The target is a bacterial endonuclease.

Target sequence: MWYVYVLQSLKNQNWFYKGSTPDLKRRFIQHSSGEVQSTKAYLPVRLVYYESYLTEKSARLRESNIKKSGSVWKPLMDRIKNSLLT

Starting nanobody sequence: EVQLVESGGRLVRTGGSLRLSCAASGFTFSDYSMGWFRQAPGKEREVVAAILYSFGVPWHADFVKGRFTISRDNAKNTVYLQMNSLKPEDTAVYYCAALRGAGIGREEFYDYWGQGTQVTVSS

The predicted pose of the binder on its target:
Amino acid sequence: MWYVYVLQSLKNQNWFYKGSTPDLKRRFIQHSSGEVQSTKAYLPVRLVYYESYLTEKSARLRESNIKKSGSVWKPLMDRIKNSLLT
Amino acid sequence: EVQLVESGGRLVRTGGSLRLSCAASGFTFSDYSMGWFRQAPGKEREVVAAILYSFGVPWHADFVKGRFTISRDNAKNTVYLQMNSLKPEDTAVYYCAALRGAGIGREEFYDYWGQGTQVTVSS
């Protein structure tokens, strides 16, 4: 059970963080408490999306594709933004 | 209009227990992370515990770990702080605060604050 997740900064609403973890609750606490350097300056954040995979390998591949490919990220970002409008 | 109303603060002896409550109204409670802060005389306000809107994940400052437990009841729009093994250094005004999203420990992140409830722990 591995999760690929997306956080959005509430102070800069066009800024998103993409990551993966076997423990989404613990990881979200780490971000929220300022323990993750890459998101610390963008707090407060909200969890706006996650998906699950049975294996670490599949989750890591998905995370990499989201981070490296605008053609993967853009449609996902658009779905996330649309869900936030409701 | 948003209101956060703390209750339950009182005088207790060292080693005693006490439960604080914070009733919230005027916003969608389940969208907000809730926090307890405290301020002792002559000291800066400090975060004691927080509970995230997402998954209800609790967080506790190291100086209260094992003694205090934060919880929330979304059906009652209420957040709680169970305080056990109380010490004189826990004497303070305790404040409930609400934040849309997640960002523990920074006062400037919190949108709404209660008036505070006094906790006094006698030796």

All structures and outcomes described here were predicted by computation, and none was measured in an experiment.

## Variant 1: S54T

The binder's S54, in CDR2, rested against F28 on a target helix. Predicted affinity following S54T turned out essentially unchanged, so the starting sequence remained the working design. Threonine kept the contact with target F28, and its extra methyl group found no new partner in this setting.

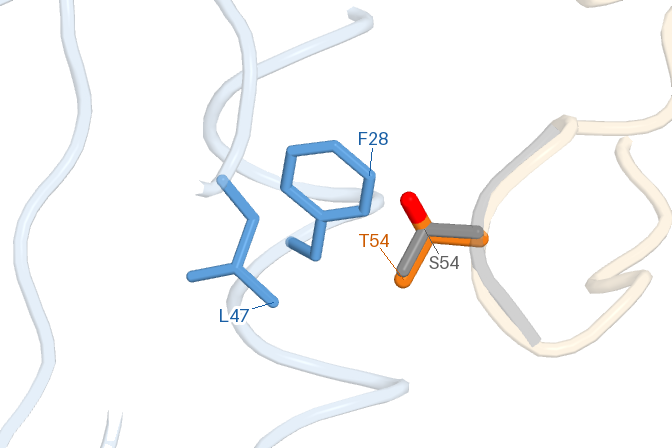
S54T beside target F28 and L47, with the old side chain in gray, the new one in orange and target residues in blue. Here and below, any dashes link polar atoms that lie close in one sampled model; the discussion ignores those that don't recur across predictions.

## Variant 2: V57L+L99Q

The binder's V57, in CDR2, touched the target's helical residues K25 and I29, while L99, in CDR3, lay against P44 in a target loop. The V57L+L99Q variant was predicted to be a stronger binder than the working design, and both substitutions were carried forward.

L57 kept the same partners, Q99 only grazed target P44, and binder F55 lost its contact with target L24. The longer leucine may have fitted the helix surface better, and glutamine may have suited a partly exposed site, but this comparison could not separate their effects.

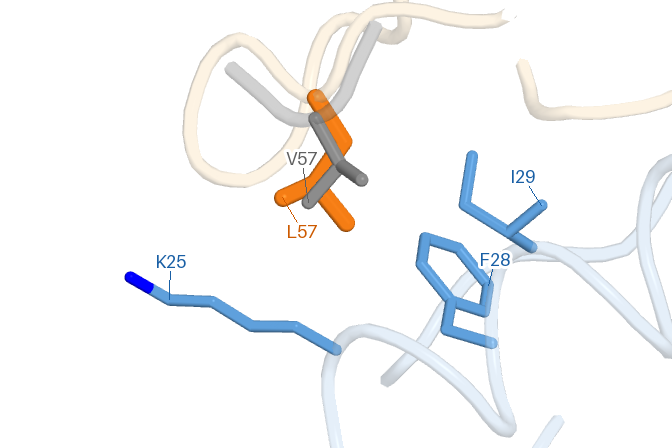
V57L with target K25, F28 and I29.

## Variant 3: G105K

The binder's G105, in CDR3, had no lasting contact with the target. With G105K, predicted binding went up, and the lysine joined the working design.

K105 lay against target S33. Lysine has a long hydrocarbon stem beneath its charged tip, which probably supplied packing that glycine could not. No salt bridge appeared, so the contacts gave no reason to credit the charge.

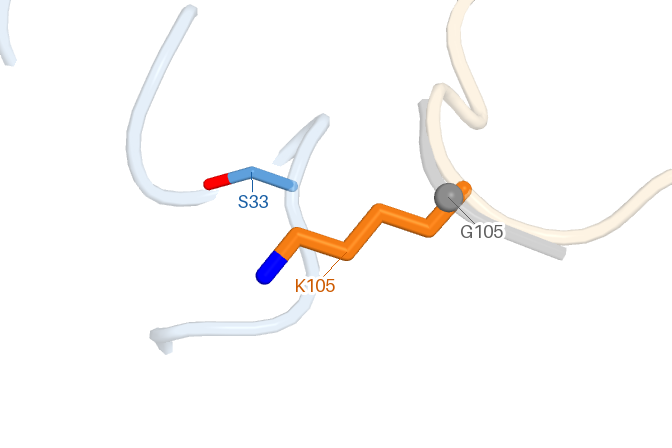
G105K with target S33.

## Variant 4: L52P

The binder's L52, in CDR2, sat against F28, I29 and S32 on the target helix. Computed affinity following L52P turned out far lower, and leucine stayed.

Proline still touched target F28 and I29 but no longer reached S32. New backbone hydrogen bonds from binder D31 and R100 to target R46 did not make up the loss. Proline is shorter than leucine, restricts the backbone and lacks an amide hydrogen, so it may have distorted CDR2 as well as thinning the packing.

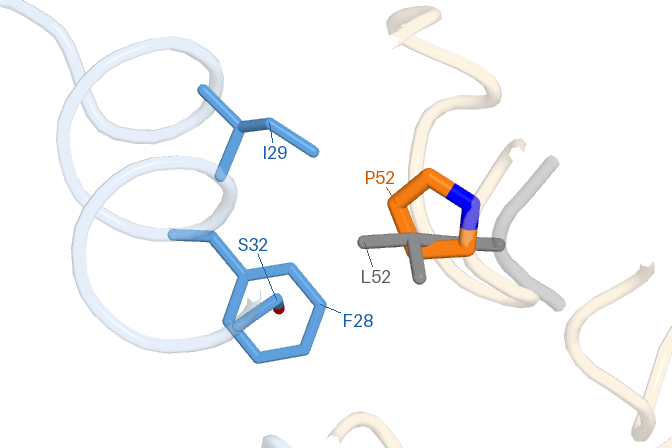
L52P with target F28, I29 and S32.

## Variant 5: D31T+S54T

The binder's D31, in CDR1, had no consistent target partner, and its S54 touched target F28. The D31T+S54T variant was modelled as a stronger binder and became the working design.

T31 also stayed clear of the target, while T54 now reached target L47 as well as F28. Binder L52 lost its contact with target S32, and binder Y53 stopped packing against target F28 and R46. The threonine methyl at position 54 may have extended a hydrophobic patch. However, S54T alone had made no difference in the starting design and D31T was never tried alone, so the gain could be assigned only to the pair.

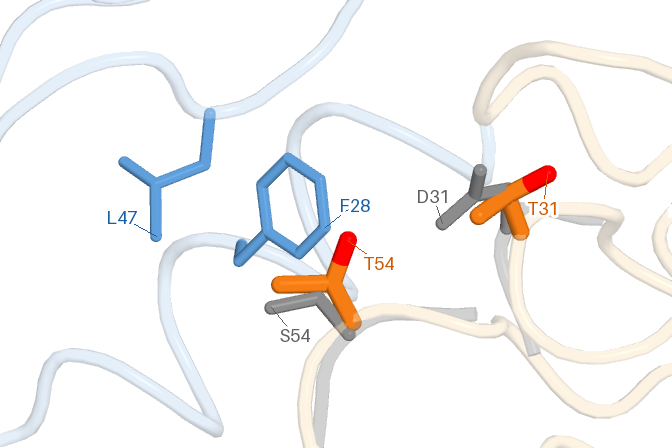
D31T+S54T, with target F28 and L47.

## Variant 6: P58T

The binder's P58, in CDR2, only brushed target I29. P58T left predicted binding about flat against the working design and was not kept. T58 touched I29 just as lightly, and binder L52 lost its contact with that target residue. Position 58 seemed peripheral enough to accept either side chain.

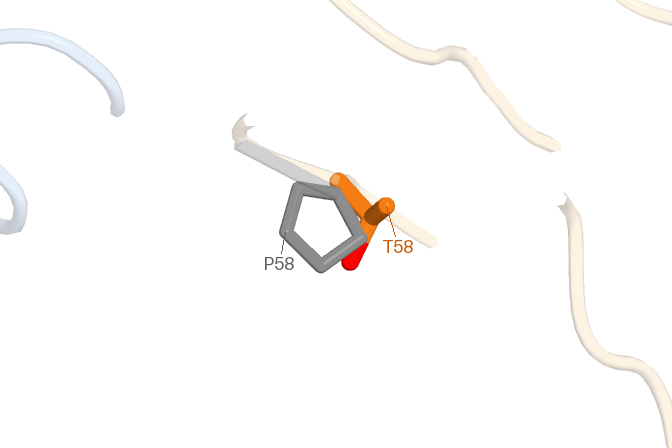
P58T, with no target residue near enough to be drawn.

## Variant 7: L57V

In the working design, binder L57 now contacted target K25, F28 and I29. Predicted affinity following L57V turned out lower, so leucine was retained.

Valine held on to target K25 and I29 but fell short of F28. This reversal isolated one half of variant 2 and showed that leucine mattered in the current background. Both side chains are hydrophobic, so its advantage probably lay in reach and shape.

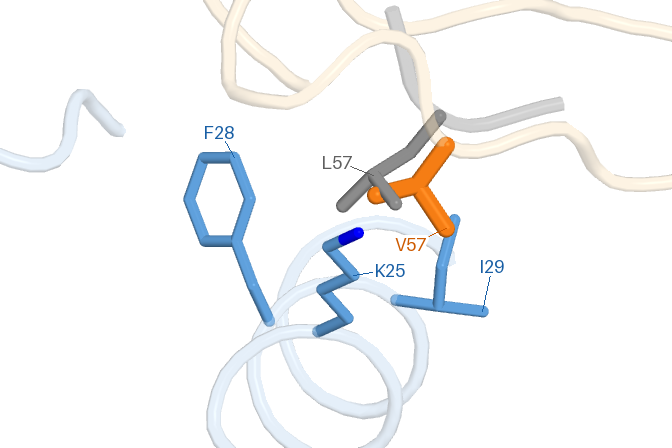
L57V with target K25, F28 and I29.

## Variant 8: F55L+W59Y

In the binder's CDR2, F55 nestled among target L24, K25, L47 and Y50, and W59 leaned on target I29. The F55L+W59Y variant was predicted to be a far weaker binder than the working design and was dropped.

It could not be placed reliably on the target, so its contacts were unknown. Shrinking both aromatic side chains may have removed too much hydrophobic surface, although either substitution could have been mainly responsible.

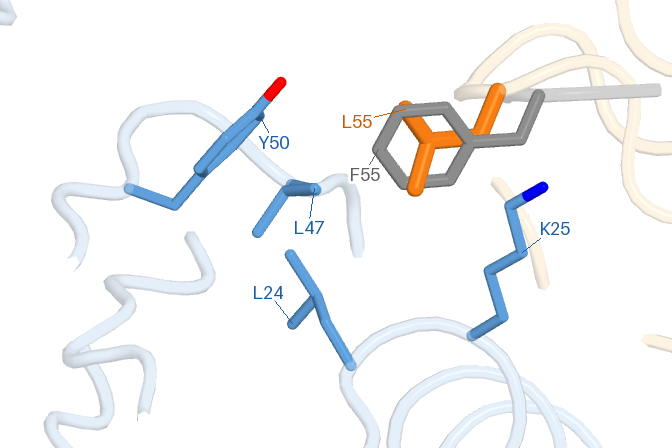
F55L with target L24, K25, L47 and Y50.

## Variant 9: Y53S+K105Y

The binder's Y53, in CDR2, by now only skimmed target R46, while its K105 rested on target S33. With Y53S+K105Y, computed binding stayed about level, and the working design was unchanged.

S53 made no stable contact, whereas Y105 spread across target S33, G34 and L43. A wider footprint thus brought no net benefit. The substitutions may each have been neutral or may have cancelled out, but a positive charge at position 105 did not appear essential.

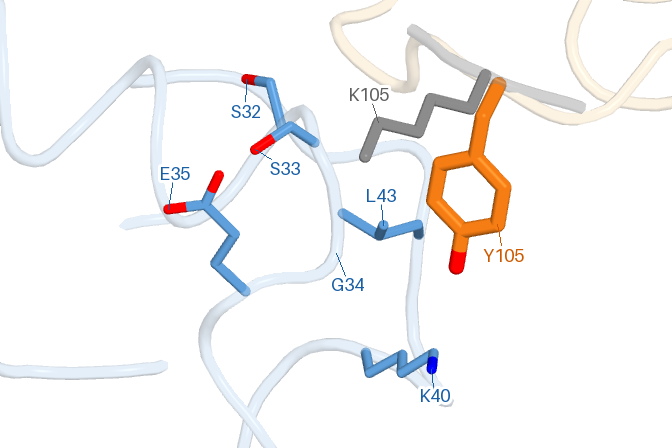
K105Y with target S32, S33, G34, E35, K40 and L43.

## Variant 10: Q99S

The binder's Q99 made only glancing contact with target P44. Predicted affinity following Q99S turned out far lower, and glutamine stayed.

S99 had no regular target partner, and the losses spread: binder W59 came away from target I29, and binder I104 and K105 both stopped packing against target S33. Glutamine may have supported the shape of CDR3 and, through it, the seating of the nanobody. A residue's direct contacts can understate its importance.

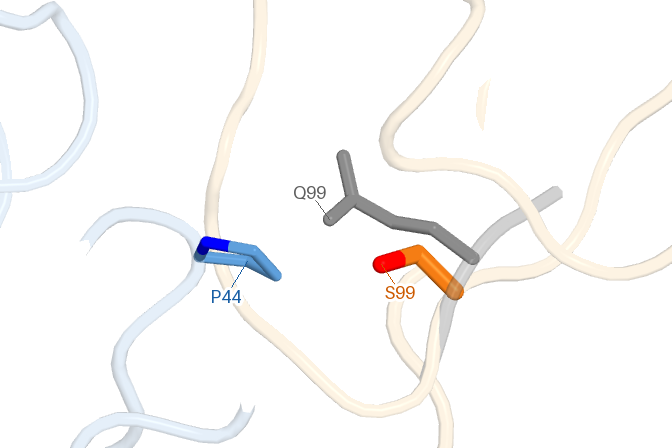
Q99S with target P44.

## Variant 11: F55Y

The binder's F55 bridged L24 and K25 on the target helix and the target's strand residues L47 and Y50. The F55Y variant was modelled as a weaker binder than the working design and was set aside.

Tyrosine kept only the contact with target K25, and neighboring binder T54 lost target L47. The added hydroxyl needs both room and a hydrogen-bond partner. This largely hydrophobic site probably could not accommodate it, which would have pushed the ring out of place.

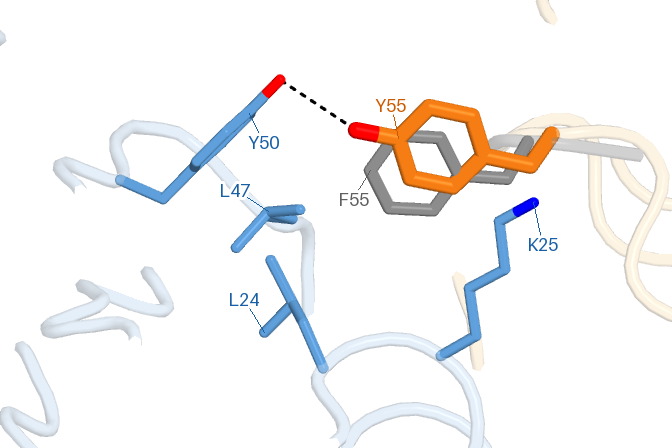
F55Y with target L24, K25, L47 and Y50.

## Variant 12: L52N+Q99M

The binder's L52 lay against target F28 and I29, and its Q99 grazed target P44. L52N+Q99M sent predicted binding sharply down, and neither substitution was kept.

N52 touched target F28 and hydrogen-bonded to S32 but left I29, while M99 still only grazed target P44. Binder Y53 gained a hydrogen bond to the backbone of target L47. Target S32 also gained packing from binder A102 and a backbone hydrogen bond with binder G103. Meanwhile, binder W59 lost target I29, and binder I104 lost target S33.

Polar groups must give up water to pair at an interface, so the new hydrogen bonds may have repaid little of the lost packing. Each substitution's share remained unknown.

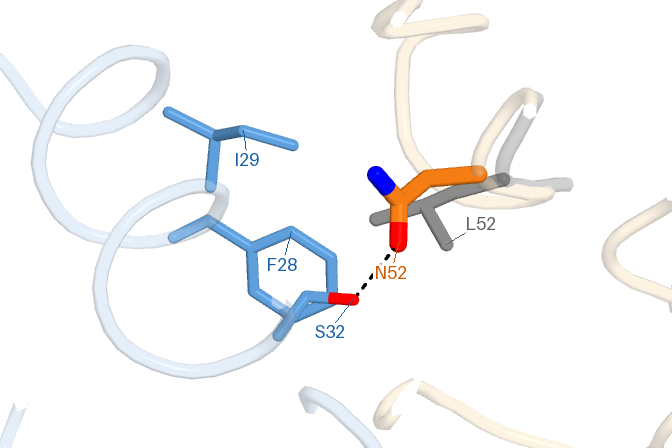
L52N with target F28, I29 and S32.

## Variant 13: T54S+K105G

The binder's T54 touched target F28 and L47, and its K105 touched target S33. Computed affinity following T54S+K105G, which restored both starting residues, turned out far lower. The working design stood.

S54 retained only target F28, and G105 made no lasting contact. The loss was consistent with the benefit of lysine in variant 3, though the missing threonine methyl may also have contributed.

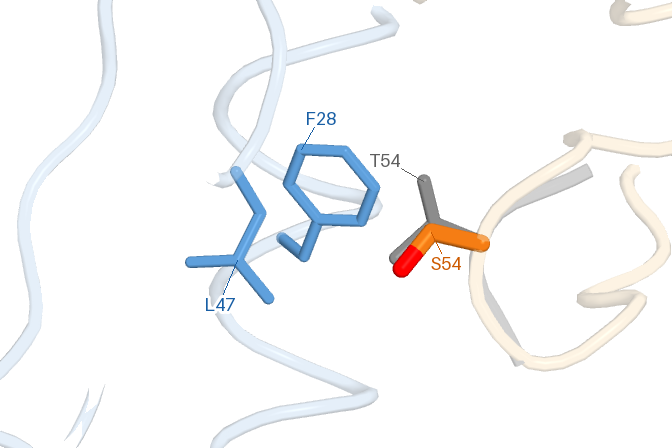
T54S with target F28 and L47.

## Variant 14: G103V+I104L

In the binder's CDR3, G103 lightly touched target S32 and P44. Binder I104 lay against target S32 and S33 and formed a backbone-to-backbone hydrogen bond with S32. The G103V+I104L variant was predicted to be a far weaker binder and was discarded.

No dependable bound arrangement emerged. Glycine permits backbone angles that valine resists, and leucine branches differently from isoleucine, so either change could have disturbed the loop's fit against the target helix.

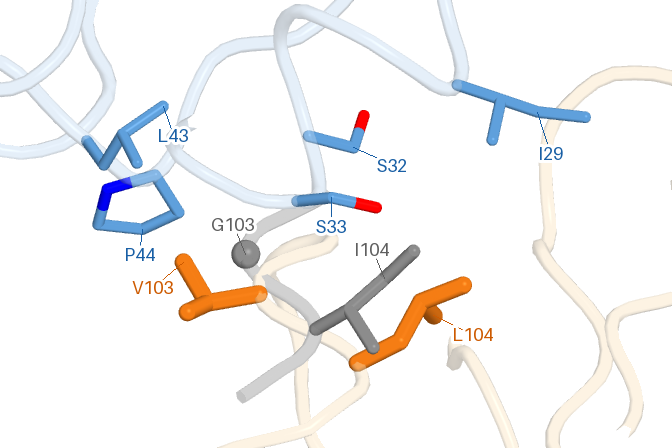
G103V+I104L with target I29, S32, S33, L43 and P44.

## Variant 15: I104Q+K105D

The binder's I104 held target S32 through its backbone and packed against S32 and S33, while binder K105 also touched S33. With I104Q+K105D, predicted binding fell far below that of the working design, which was retained.

The modelled complex was too uncertain to read contacts from. Glutamine made a hydrophobic position polar, and aspartate replaced a long positive side chain with a short negative one. Either might have undermined the packing around target S33.

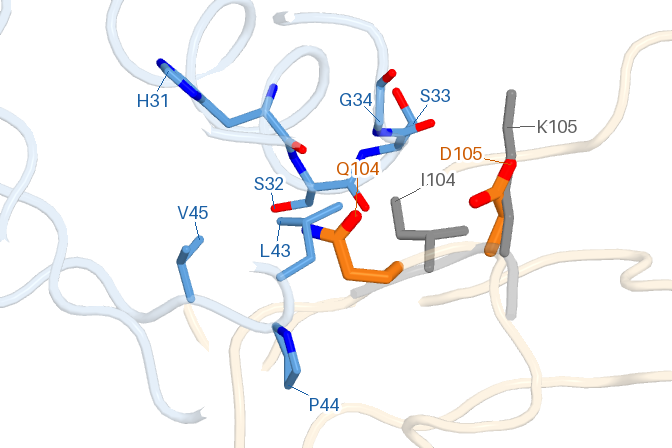
I104Q+K105D laid onto the working design's pose, with target H31, S32, S33, G34, L43, P44 and V45.

## Variant 16: G103N+K105Y

The binder's G103 brushed target S32 and P44, and its K105 rested on target S33. Predicted affinity following G103N+K105Y turned out far lower, and the pair was not adopted.

This variant also lacked a trustworthy placement on the target. Because K105Y had been tolerated alongside Y53S, the loss of glycine was the likelier cause, perhaps through crowding or backbone strain. That reading also fitted variant 14, although position 103 was never changed alone.

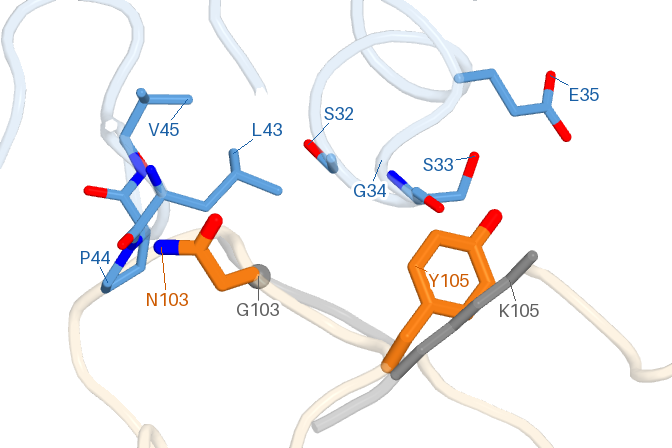
G103N+K105Y laid onto the working design's pose, with target S32, S33, G34, E35, L43, P44 and V45.

## The resulting design

The best design overall was variant 5, which carried D31T+S54T+V57L+L99Q+G105K. It was predicted to bind far better than the starting nanobody, and its interface was modelled with confidence.

Final sequence: EVQLVESGGRLVRTGGSLRLSCAASGFTFSTYSMGWFRQAPGKEREVVAAILYTFGLPWHADFVKGRFTISRDNAKNTVYLQMNSLKPEDTAVYYCAAQRGAGIKREEFYDYWGQGTQVTVSS

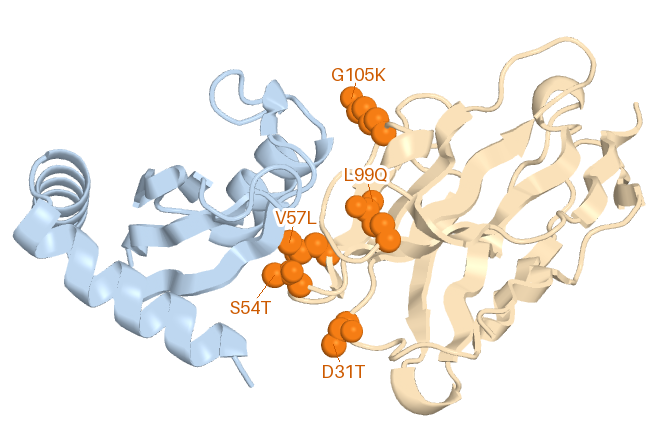
The whole final complex, with the target in pale blue, the binder in pale orange and side chains that differ from the start as orange spheres.

## What this target wants from a binder

The predictions favored hydrophobic CDR2 side chains covering the target helix and nearby strand. Binder L52, L57 and W59 gathered around target I29, with both leucines also reaching F28. Binder F55 fitted among target L24, K25, L47 and Y50, where phenylalanine did better than tyrosine. Binder T54 linked target F28 and L47, though it improved the prediction only together with T31.

In CDR3, the favored design made backbone hydrogen bonds from binder A102 to target V45 and from binder I104 to target S32, while binder F109 covered target L43 and P44. The predictions preferred lysine to glycine at binder position 105, apparently for its reach to target S33, and glutamine to serine at position 99, possibly for loop support.

The single substitutions to avoid, by these predictions, were L52P, F55Y, L57V and Q99S. Paired changes also argued, less specifically, against making binder L52 polar, shrinking F55 and W59 together, or disturbing G103 and I104. Extra hydrogen bonds did not rescue predicted binding in the variants that gained them while losing packing against the target helix.